Interviewer: What surface does the binder cover on this riboflavin kinase from Candidatus Roizmanbacteria?

The target sequence is: MTTFTSHQIKGRGRARKLGYPTINLEIPENLDLKEGVYGVQFMVDEKKYLGAMHYGPSPTFNDEEKTLEVFLIDLKDKAIPETNGKTLRINILKYLREILSFKDIDKLTNQIIEDIREIISLKDD

The starting nanobody is: DVQLQASGGGSVQAGGSLRLSCVASQNISRFYFLGWYRQVPGSQRERVALIGFGAGHYAGSVEGRFTISRDNAKNSIYLQMNNLKPEDSAVYYCRAVDINIYWGQGTQVTVSS

Structure prediction before any mutation:
Amino acid sequence: MTTFTSHQIKGRGRARKLGYPTINLEIPENLDLKEGVYGVQFMVDEKKYLGAMHYGPSPTFNDEEKTLEVFLIDLKDKAIPETNGKTLRINILKYLREILSFKDIDKLTNQIIEDIREIISLKDD
Amino acid sequence: DVQLQASGGGSVQAGGSLRLSCVASQNISRFYFLGWYRQVPGSQRERVALIGFGAGHYAGSVEGRFTISRDNAKNSIYLQMNNLKPEDSAVYYCRAVDINIYWGQGTQVTVSS
């Protein structure tokens, strides 16, 4: 299991305004991961969260610029944690898949639901 | 358990507008996808609108006429339906997704020519 630390950087404010718990991370200089989607444990202020981590080119922006983003899942009643200005620790739990581009939104949605279910299943290990 | 209550359906003449509401029993910020689906008798439910990690996504037949939105303070999801056509007549269902899929009860929309 690979572990690294990072800090939050500015992402798109529109995504945050829509209530999605997405955290944009500074890519550590020595990060040695293949591009893709990962199940992760996300830690801040000694609290643990499950997440889906996207590492690779942004299909919405310059394809040559890599991004590192974490989408928090299974929050239930938990508030979205305050992450600005804090050290964030990421434990990689599993490589899930390559980054996919879908024209069919139903296929994209189904894939994301499958990712979430797979990540939740890692809780039981 | 999550409960979704859809309302706002009714009868309207073609060209009119309706606003559907769906109130959740839980804080809607927990859901990763929120959407509206519709069904005519004898057909499968079809997606009308979806909102998740970005802008709303719409079926081609309603794009430009319908708008999905959410109000976290009111635990509500909305579908603003403008320029309604008779082919928009259906039972409309809201849907919310976290690790599970939750459906609201339907609300009937009837558009007369």

Designer: It covers a helical face rich in isoleucine, plus a neighbouring strand and loops. At the start, the binder's Phe33, Val97 and Ile99 lie along the helix, its Tyr32 and Phe53 meet the target's Phe71, and its Arg47 forms a salt bridge with the target's Asp106. All structures and binding outcomes here are computed, and none is measured. Numbering runs sequentially along each chain, without an antibody scheme.

Interviewer: The first round changes the binder with Phe33→Ser in CDR1 and Ile99→Asp in CDR3. Phe33 rests on the target's Thr109, Ile112 and Ile113, and Ile99 on its Ile120. Is the variant predicted to bind more strongly?

Designer: No, far more weakly, with no reliable placement. Both changes put small polar groups against a greasy helix, which probably costs hydrophobic contact. We keep the starting design.

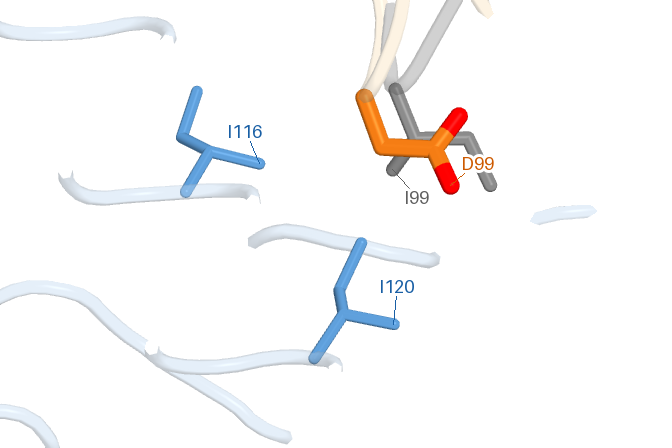
Ile99→Asp is shown by the target's Ile116 and Ile120, with the old side chain gray, the new one orange and target residues blue. Only one of the repeated predictions is pictured each time, with dashes for its possible hydrogen bonds; some don't hold up in repeat predictions, and the text doesn't count them.

Interviewer: At the same two helix contacts, does binding get worse or better with Phe33→Glu and Ile99→Val?

Designer: Much worse, the prediction says, and the binder finds no settled position. Burying glutamate's charge among isoleucines is likely costly, though the shorter valine may contribute.

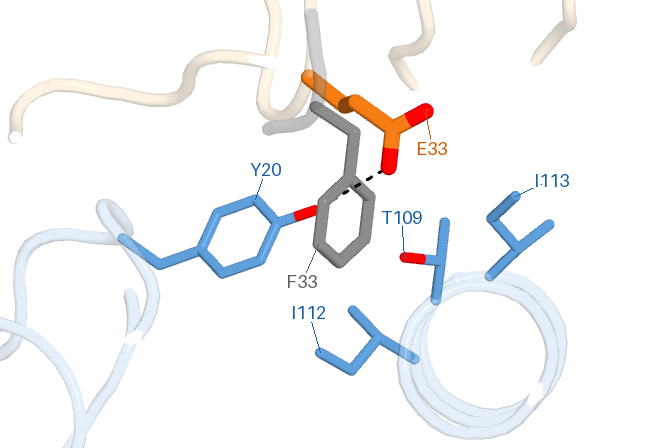
Phe33→Glu is shown with the target's Tyr20, Thr109, Ile112 and Ile113.

Interviewer: Next come Leu50→Met in CDR2 and Ile99→Leu, at positions touching the target's Thr109 and Ile120 respectively. Is it true that this binds more poorly than the best design so far?

Designer: No, predicted binding is comparable. Met50 meets the target's Ile105, while Leu99 contacts Ile116, Arg117 and Ile120 and hydrogen-bonds to Arg117 through its backbone. The binder's Tyr32 loses the target's Phe71, so gains and losses may cancel. Neither change is kept.

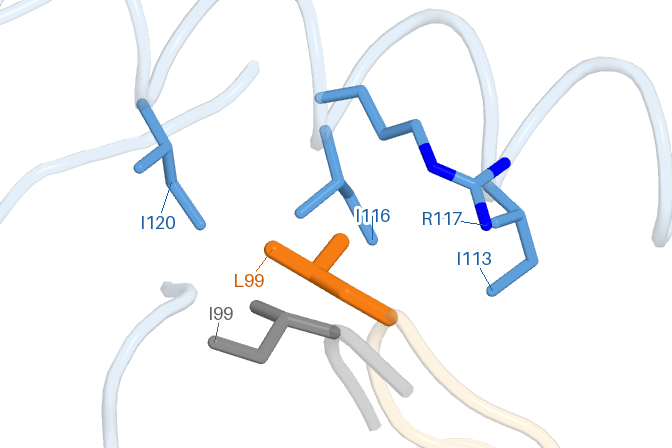
Ile99→Leu is shown with the target's Ile113, Ile116, Arg117 and Ile120.

Interviewer: In CDR3, Arg95 only grazes the target's Ile113, and Ile99 still sits on its Ile120. Do Arg95→Ser and Ile99→Val leave binding intact?

Designer: No, predicted binding is badly impaired, with no dependable pose. Arg95's faint contact doesn't explain that. Valine appears in two failed pairs, which makes it suspect, but it is never tested alone.

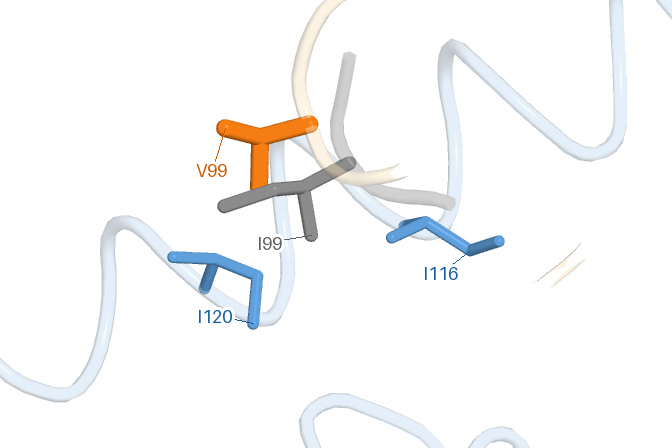
Ile99→Val is shown beside the target's Ile116 and Ile120.

Interviewer: What's the outcome of Phe33→Ile with Ile51→Gln? Phe33 covers the target's Thr109, Ile112 and Ile113, while Ile51, in CDR2, has no consistent contact.

Designer: A large predicted reduction, without a convincing complex. Being hydrophobic may not suffice at 33, or Gln51 may disturb the nanobody's own packing.

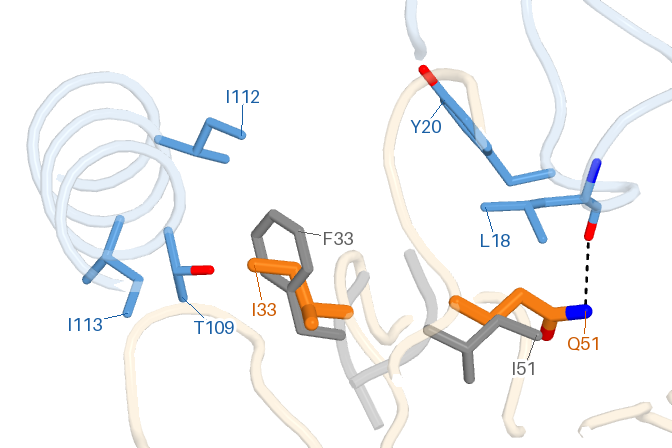
Phe33→Ile and Ile51→Gln are shown with the target's Leu18, Tyr20, Thr109, Ile112 and Ile113.

Interviewer: Now Phe33→Gln, at that same helix contact, comes with Gly52→Ile, where the CDR2 glycine has no regular partner. Does this strengthen the hold?

Designer: Yes, predicted binding strengthens, and this becomes the best design so far. The binder shifts. Gln33 lies against the target's Thr109 and hydrogen-bonds to its backbone, while Ile52 contacts Ile105 and Thr109. The binder's Arg70 and Ile101 gain the target's Gly19 and Ile113 respectively, though Tyr32 loses Phe71. Isoleucine may restore hydrophobic contact while glutamine adds a polar anchor, but the credit belongs to the pair.

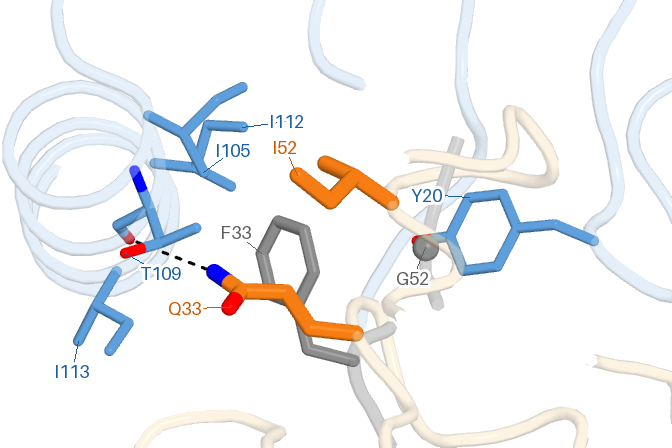
Phe33→Gln and Gly52→Ile are shown with the target's Tyr20, Ile105, Thr109, Ile112 and Ile113.

Interviewer: On that design, Gly54 in CDR2 brushes the target's Leu18, and Val97 rests on its Ile113. Are Gly54→Arg and Val97→Trp predicted to give stronger binding?

Designer: No, it appears weaker. Arg54 reaches the target's Ala15, Thr22 and Phe71 and forms a salt bridge with Glu69, and Trp97 covers Ile113 and Ile116. But the binder's Gln33 loses Thr109, and its Ile99 loses a backbone hydrogen bond to Arg117. The added bulk may lever the binder off these anchors.

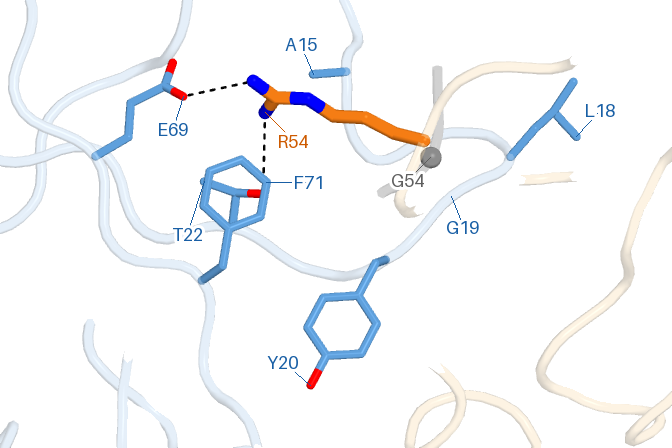
Gly54→Arg is shown with target residues including Ala15, Thr22, Glu69 and Phe71.

Interviewer: Gln33 holds the target's Thr109, and Ile99 contacts its Ile116 and Arg117, the latter also by that backbone bond. Worse or better with Gln33→Lys and Ile99→Leu?

Designer: Far worse in the prediction, with no trustworthy pose. Leucine was tolerated earlier, albeit in another pose, so I suspect the lysine, whose charge would be awkward to bury.

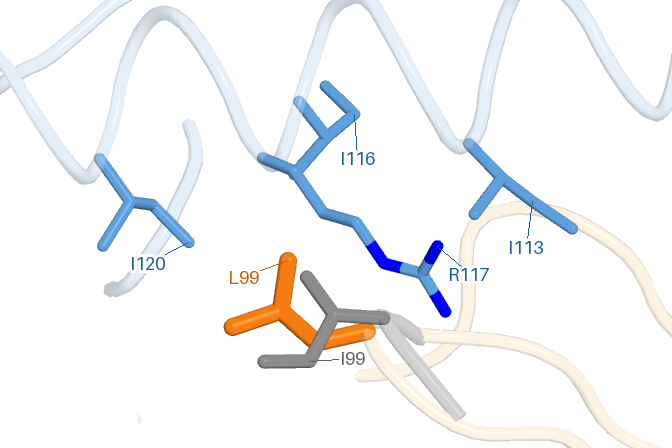
Ile99→Leu is shown by the target's Ile113, Ile116, Arg117 and Ile120, with the variant laid onto the earlier design's pose.

Interviewer: Take Asn27→Arg, at a CDR1 position without lasting contact, and Gly54→Ala, where glycine skims the target's Leu18. Would a colleague be right to expect poorer binding?

Designer: No, it is predicted to be comparable. Arg27 hydrogen-bonds to the target's backbone at Asp77 and Lys78, and Ala54 meets Ala15, but the binder's Ile101 loses Ile113. Peripheral hydrogen bonds compete with water and may add little. We keep neither change.

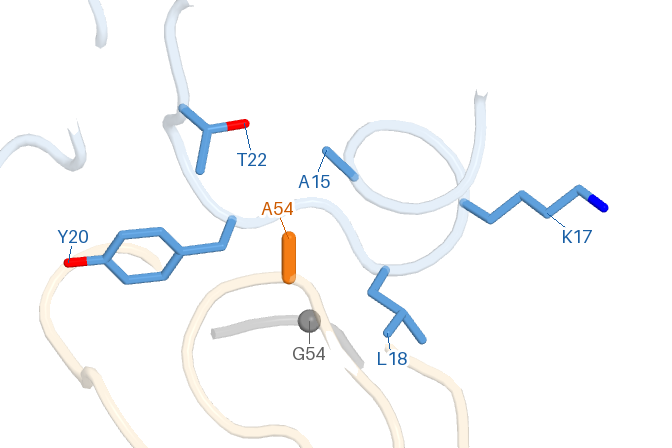
Gly54→Ala is shown with the target's Ala15, Lys17, Leu18, Tyr20 and Thr22.

Interviewer: With Gly54 again just reaching the target's Leu18 and Val97 on its Ile113, do Gly54→Phe and Val97→Phe leave binding intact?

Designer: No, predicted binding drops sharply, and no clear pose emerges. Enlarging both positions has now done poorly twice, suggesting limited room at one or both.

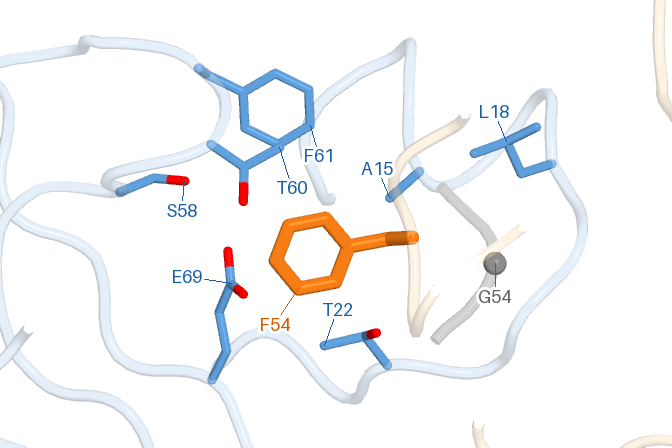
Gly54→Phe is shown with target residues including Ala15, Leu18, Thr22, Phe61 and Glu69.

Interviewer: In CDR1, Ser29 lightly touches the target's Tyr20 and Pro21. Tyr32 contacts its Tyr20, Ile73 and Ile116 and hydrogen-bonds to the Asp74 backbone. What's the outcome of Ser29→Tyr and Tyr32→His?

Designer: A predicted improvement, and both carry forward. Tyr29 lies against the target's Pro21, Leu75 and Ile80 and hydrogen-bonds to the Lys78 backbone. His32 gives up Ile73 and Asp74 but contacts Tyr20, Ile112, Ile113 and Ile116. The larger residue probably fills a hydrophobic patch among the loops while the smaller ring settles against the helix.

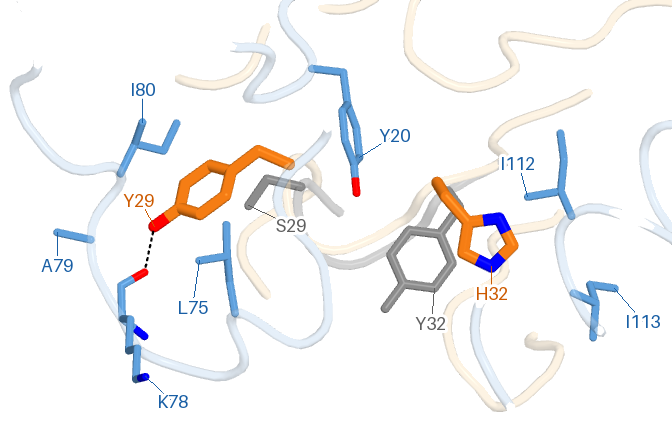
Tyr32→His and Ser29→Tyr are shown with target residues including Tyr20, Leu75, Lys78, Ile80, Ile112 and Ile113.

Interviewer: Phe31, in CDR1, hardly reaches the target's Tyr20, and Ile99 now leans on its Arg117. Do Phe31→Tyr and Ile99→Phe strengthen the hold?

Designer: No, predicted binding gets weaker. Tyr31 remains marginal, while Phe99 touches the target's Ile120 and makes a backbone hydrogen bond to Arg117. The binder's Arg30 even gains Lys76 and a salt bridge with Asp77. These contacts don't account for the decline.

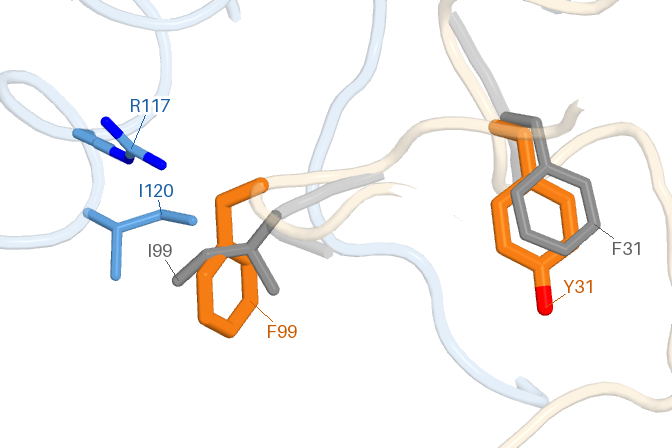
Ile99→Phe and Phe31→Tyr are shown with the target's Arg117 and Ile120.

Interviewer: Tyr29 holds the target's Pro21, Leu75, Lys78 and Ile80, and Phe53 in CDR2 contacts its Tyr20, Phe71 and Ile112. Worse or better with Tyr29→Leu and Phe53→Ala?

Designer: Much worse, as modelled. Leu29 keeps only the target's Ile80, and Ala53 merely grazes Tyr20. The binder's His32 and Ile52 pick up Phe71 and Ile112 respectively, but that apparently cannot replace two well-seated aromatic rings.

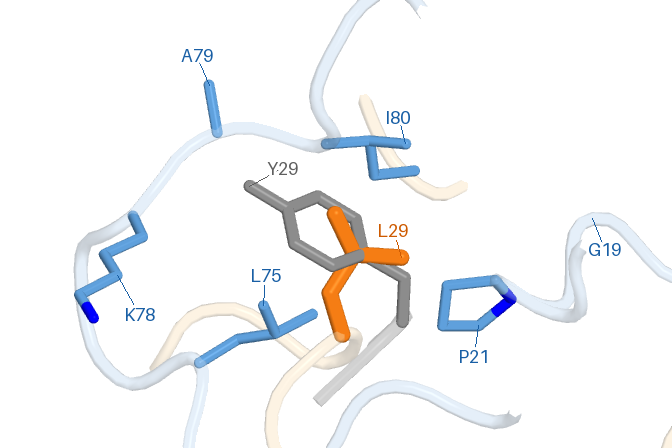
Tyr29→Leu is shown with target residues including Pro21, Leu75, Lys78 and Ile80.

Interviewer: In CDR2, Leu50 now only brushes the target's Ile105 and Thr109, and Gly56 has no stable contact. Is it true that Leu50→Asn with Gly56→Ala binds more poorly?

Designer: No, it is predicted to bind more strongly and becomes the best design so far. Asn50 hydrogen-bonds to the target's Thr109, and Ala56 just reaches Leu18. The binder's Ile52 trades Thr109 for Leu108, its Arg30 gains Lys76, its Ile99 gains Ile120, and its Tyr29 loses Pro21. A small amide plausibly suits threonine's hydroxyl better than a loose leucine, though alanine may also help by stiffening the loop.

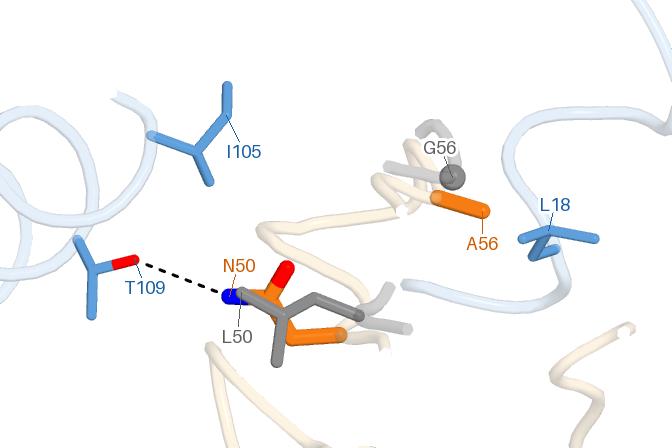
Leu50→Asn and Gly56→Ala are shown with the target's Leu18, Ile105 and Thr109.

Interviewer: Asn50 has that bond to the target's Thr109, and His32 sits among its Tyr20, Ile112, Ile113 and Ile116. Do His32→Met and Asn50→Lys leave binding intact?

Designer: No, predicted binding suffers heavily, and the placement becomes uncertain. A compact ring and a short amide both give way to long, flexible chains, one charged, and either could spoil the fit.

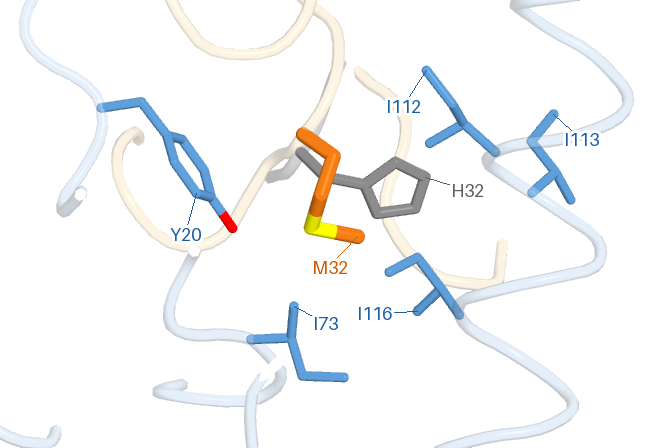
His32→Met is shown with the target's Tyr20, Ile73, Ile112, Ile113 and Ile116.

Interviewer: Gln33 still bonds to the target's Thr109 backbone, and Gly54 skims its Leu18 and Tyr20. What's the outcome of Gln33→Phe and Gly54→Met?

Designer: A large predicted reduction, with no firm pose. Phenylalanine served in the starting design, but it cannot make glutamine's hydrogen bond and may no longer fit the shifted interface. Methionine could also interfere.

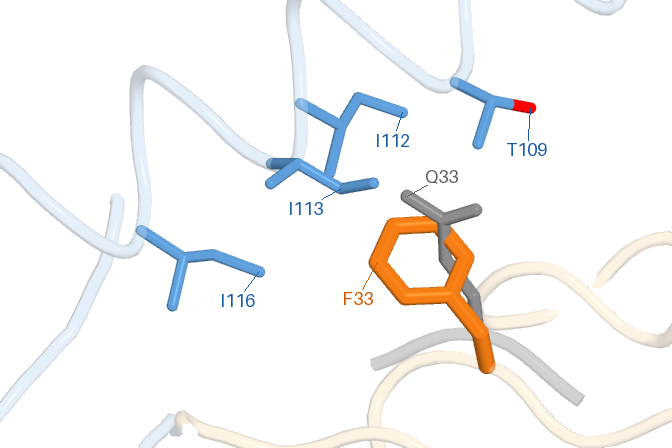
Gln33→Phe is shown with the target's Thr109, Ile112, Ile113 and Ile116.

Interviewer: Now pair Gly54→Met, at that same light contact, with Arg30→Met, where the CDR1 arginine lies against the target's Lys76. Does this strengthen the hold?

Designer: No, predicted binding weakens. Met30 scarcely touches Lys76, although Met54 contacts the target's Tyr20 and Thr22 and the binder's Tyr29 regains Pro21. Crowding at 54 or the lost arginine could be responsible. Since Met54 allows a pose here, Phe33 probably contributed to the previous collapse.

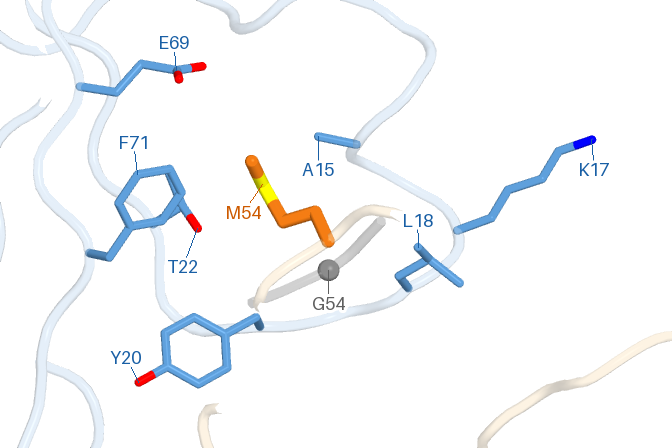
Gly54→Met is shown with target residues including Leu18, Tyr20, Thr22 and Phe71.

Interviewer: Which design is best overall?

Designer: The one carrying Ser29→Tyr, Tyr32→His, Phe33→Gln, Leu50→Asn, Gly52→Ile and Gly56→Ala. It is predicted to bind far better than the start, with a confidently modelled interface.

Its sequence is: DVQLQASGGGSVQAGGSLRLSCVASQNIYRFHQLGWYRQVPGSQRERVANIIFGAAHYAGSVEGRFTISRDNAKNSIYLQMNNLKPEDSAVYYCRAVDINIYWGQGTQVTVSS

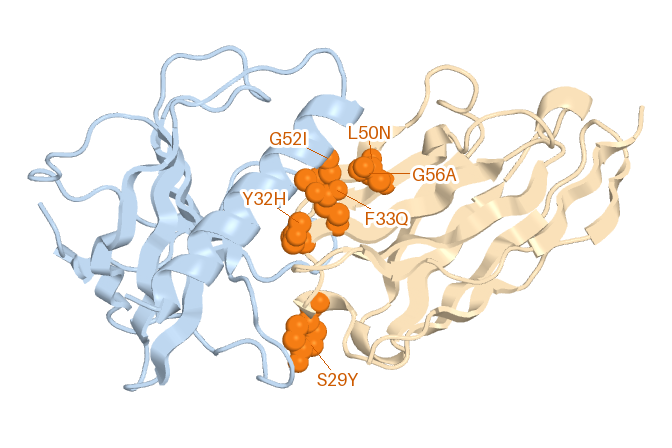
The whole final complex shows the target in pale blue, the binder in pale orange and the side chains that differ from the start as orange spheres.

Interviewer: What does this target want from a binder?

Designer: The predictions favor hydrophobic cover for the helix, with neutral polar partners for its Thr109, supplied by the binder's Gln33 and Asn50. Around them, aliphatic Ile52, Val97 and Ile99 meet the target's Leu108, Ile112, Ile113 and Ile120. The binder's compact His32 and aromatic Phe53 bridge the target's Tyr20 and the helix, while its Tyr29 covers Leu75 and Ile80 and bonds to the Lys78 backbone. The framework contributes too, with Arg47 pairing with the target's Asp106, and Arg70 and Asn72 bonding to its backbone at Leu18 and Gly19.

The predictions disfavor charges at binder positions 33, 50 and 99, bulk at 54 and 97, and removing the rings at 29, 32 and 53. Changes always come in pairs, so each single preference is an inference, and extra contacts alone do not guarantee better predicted binding.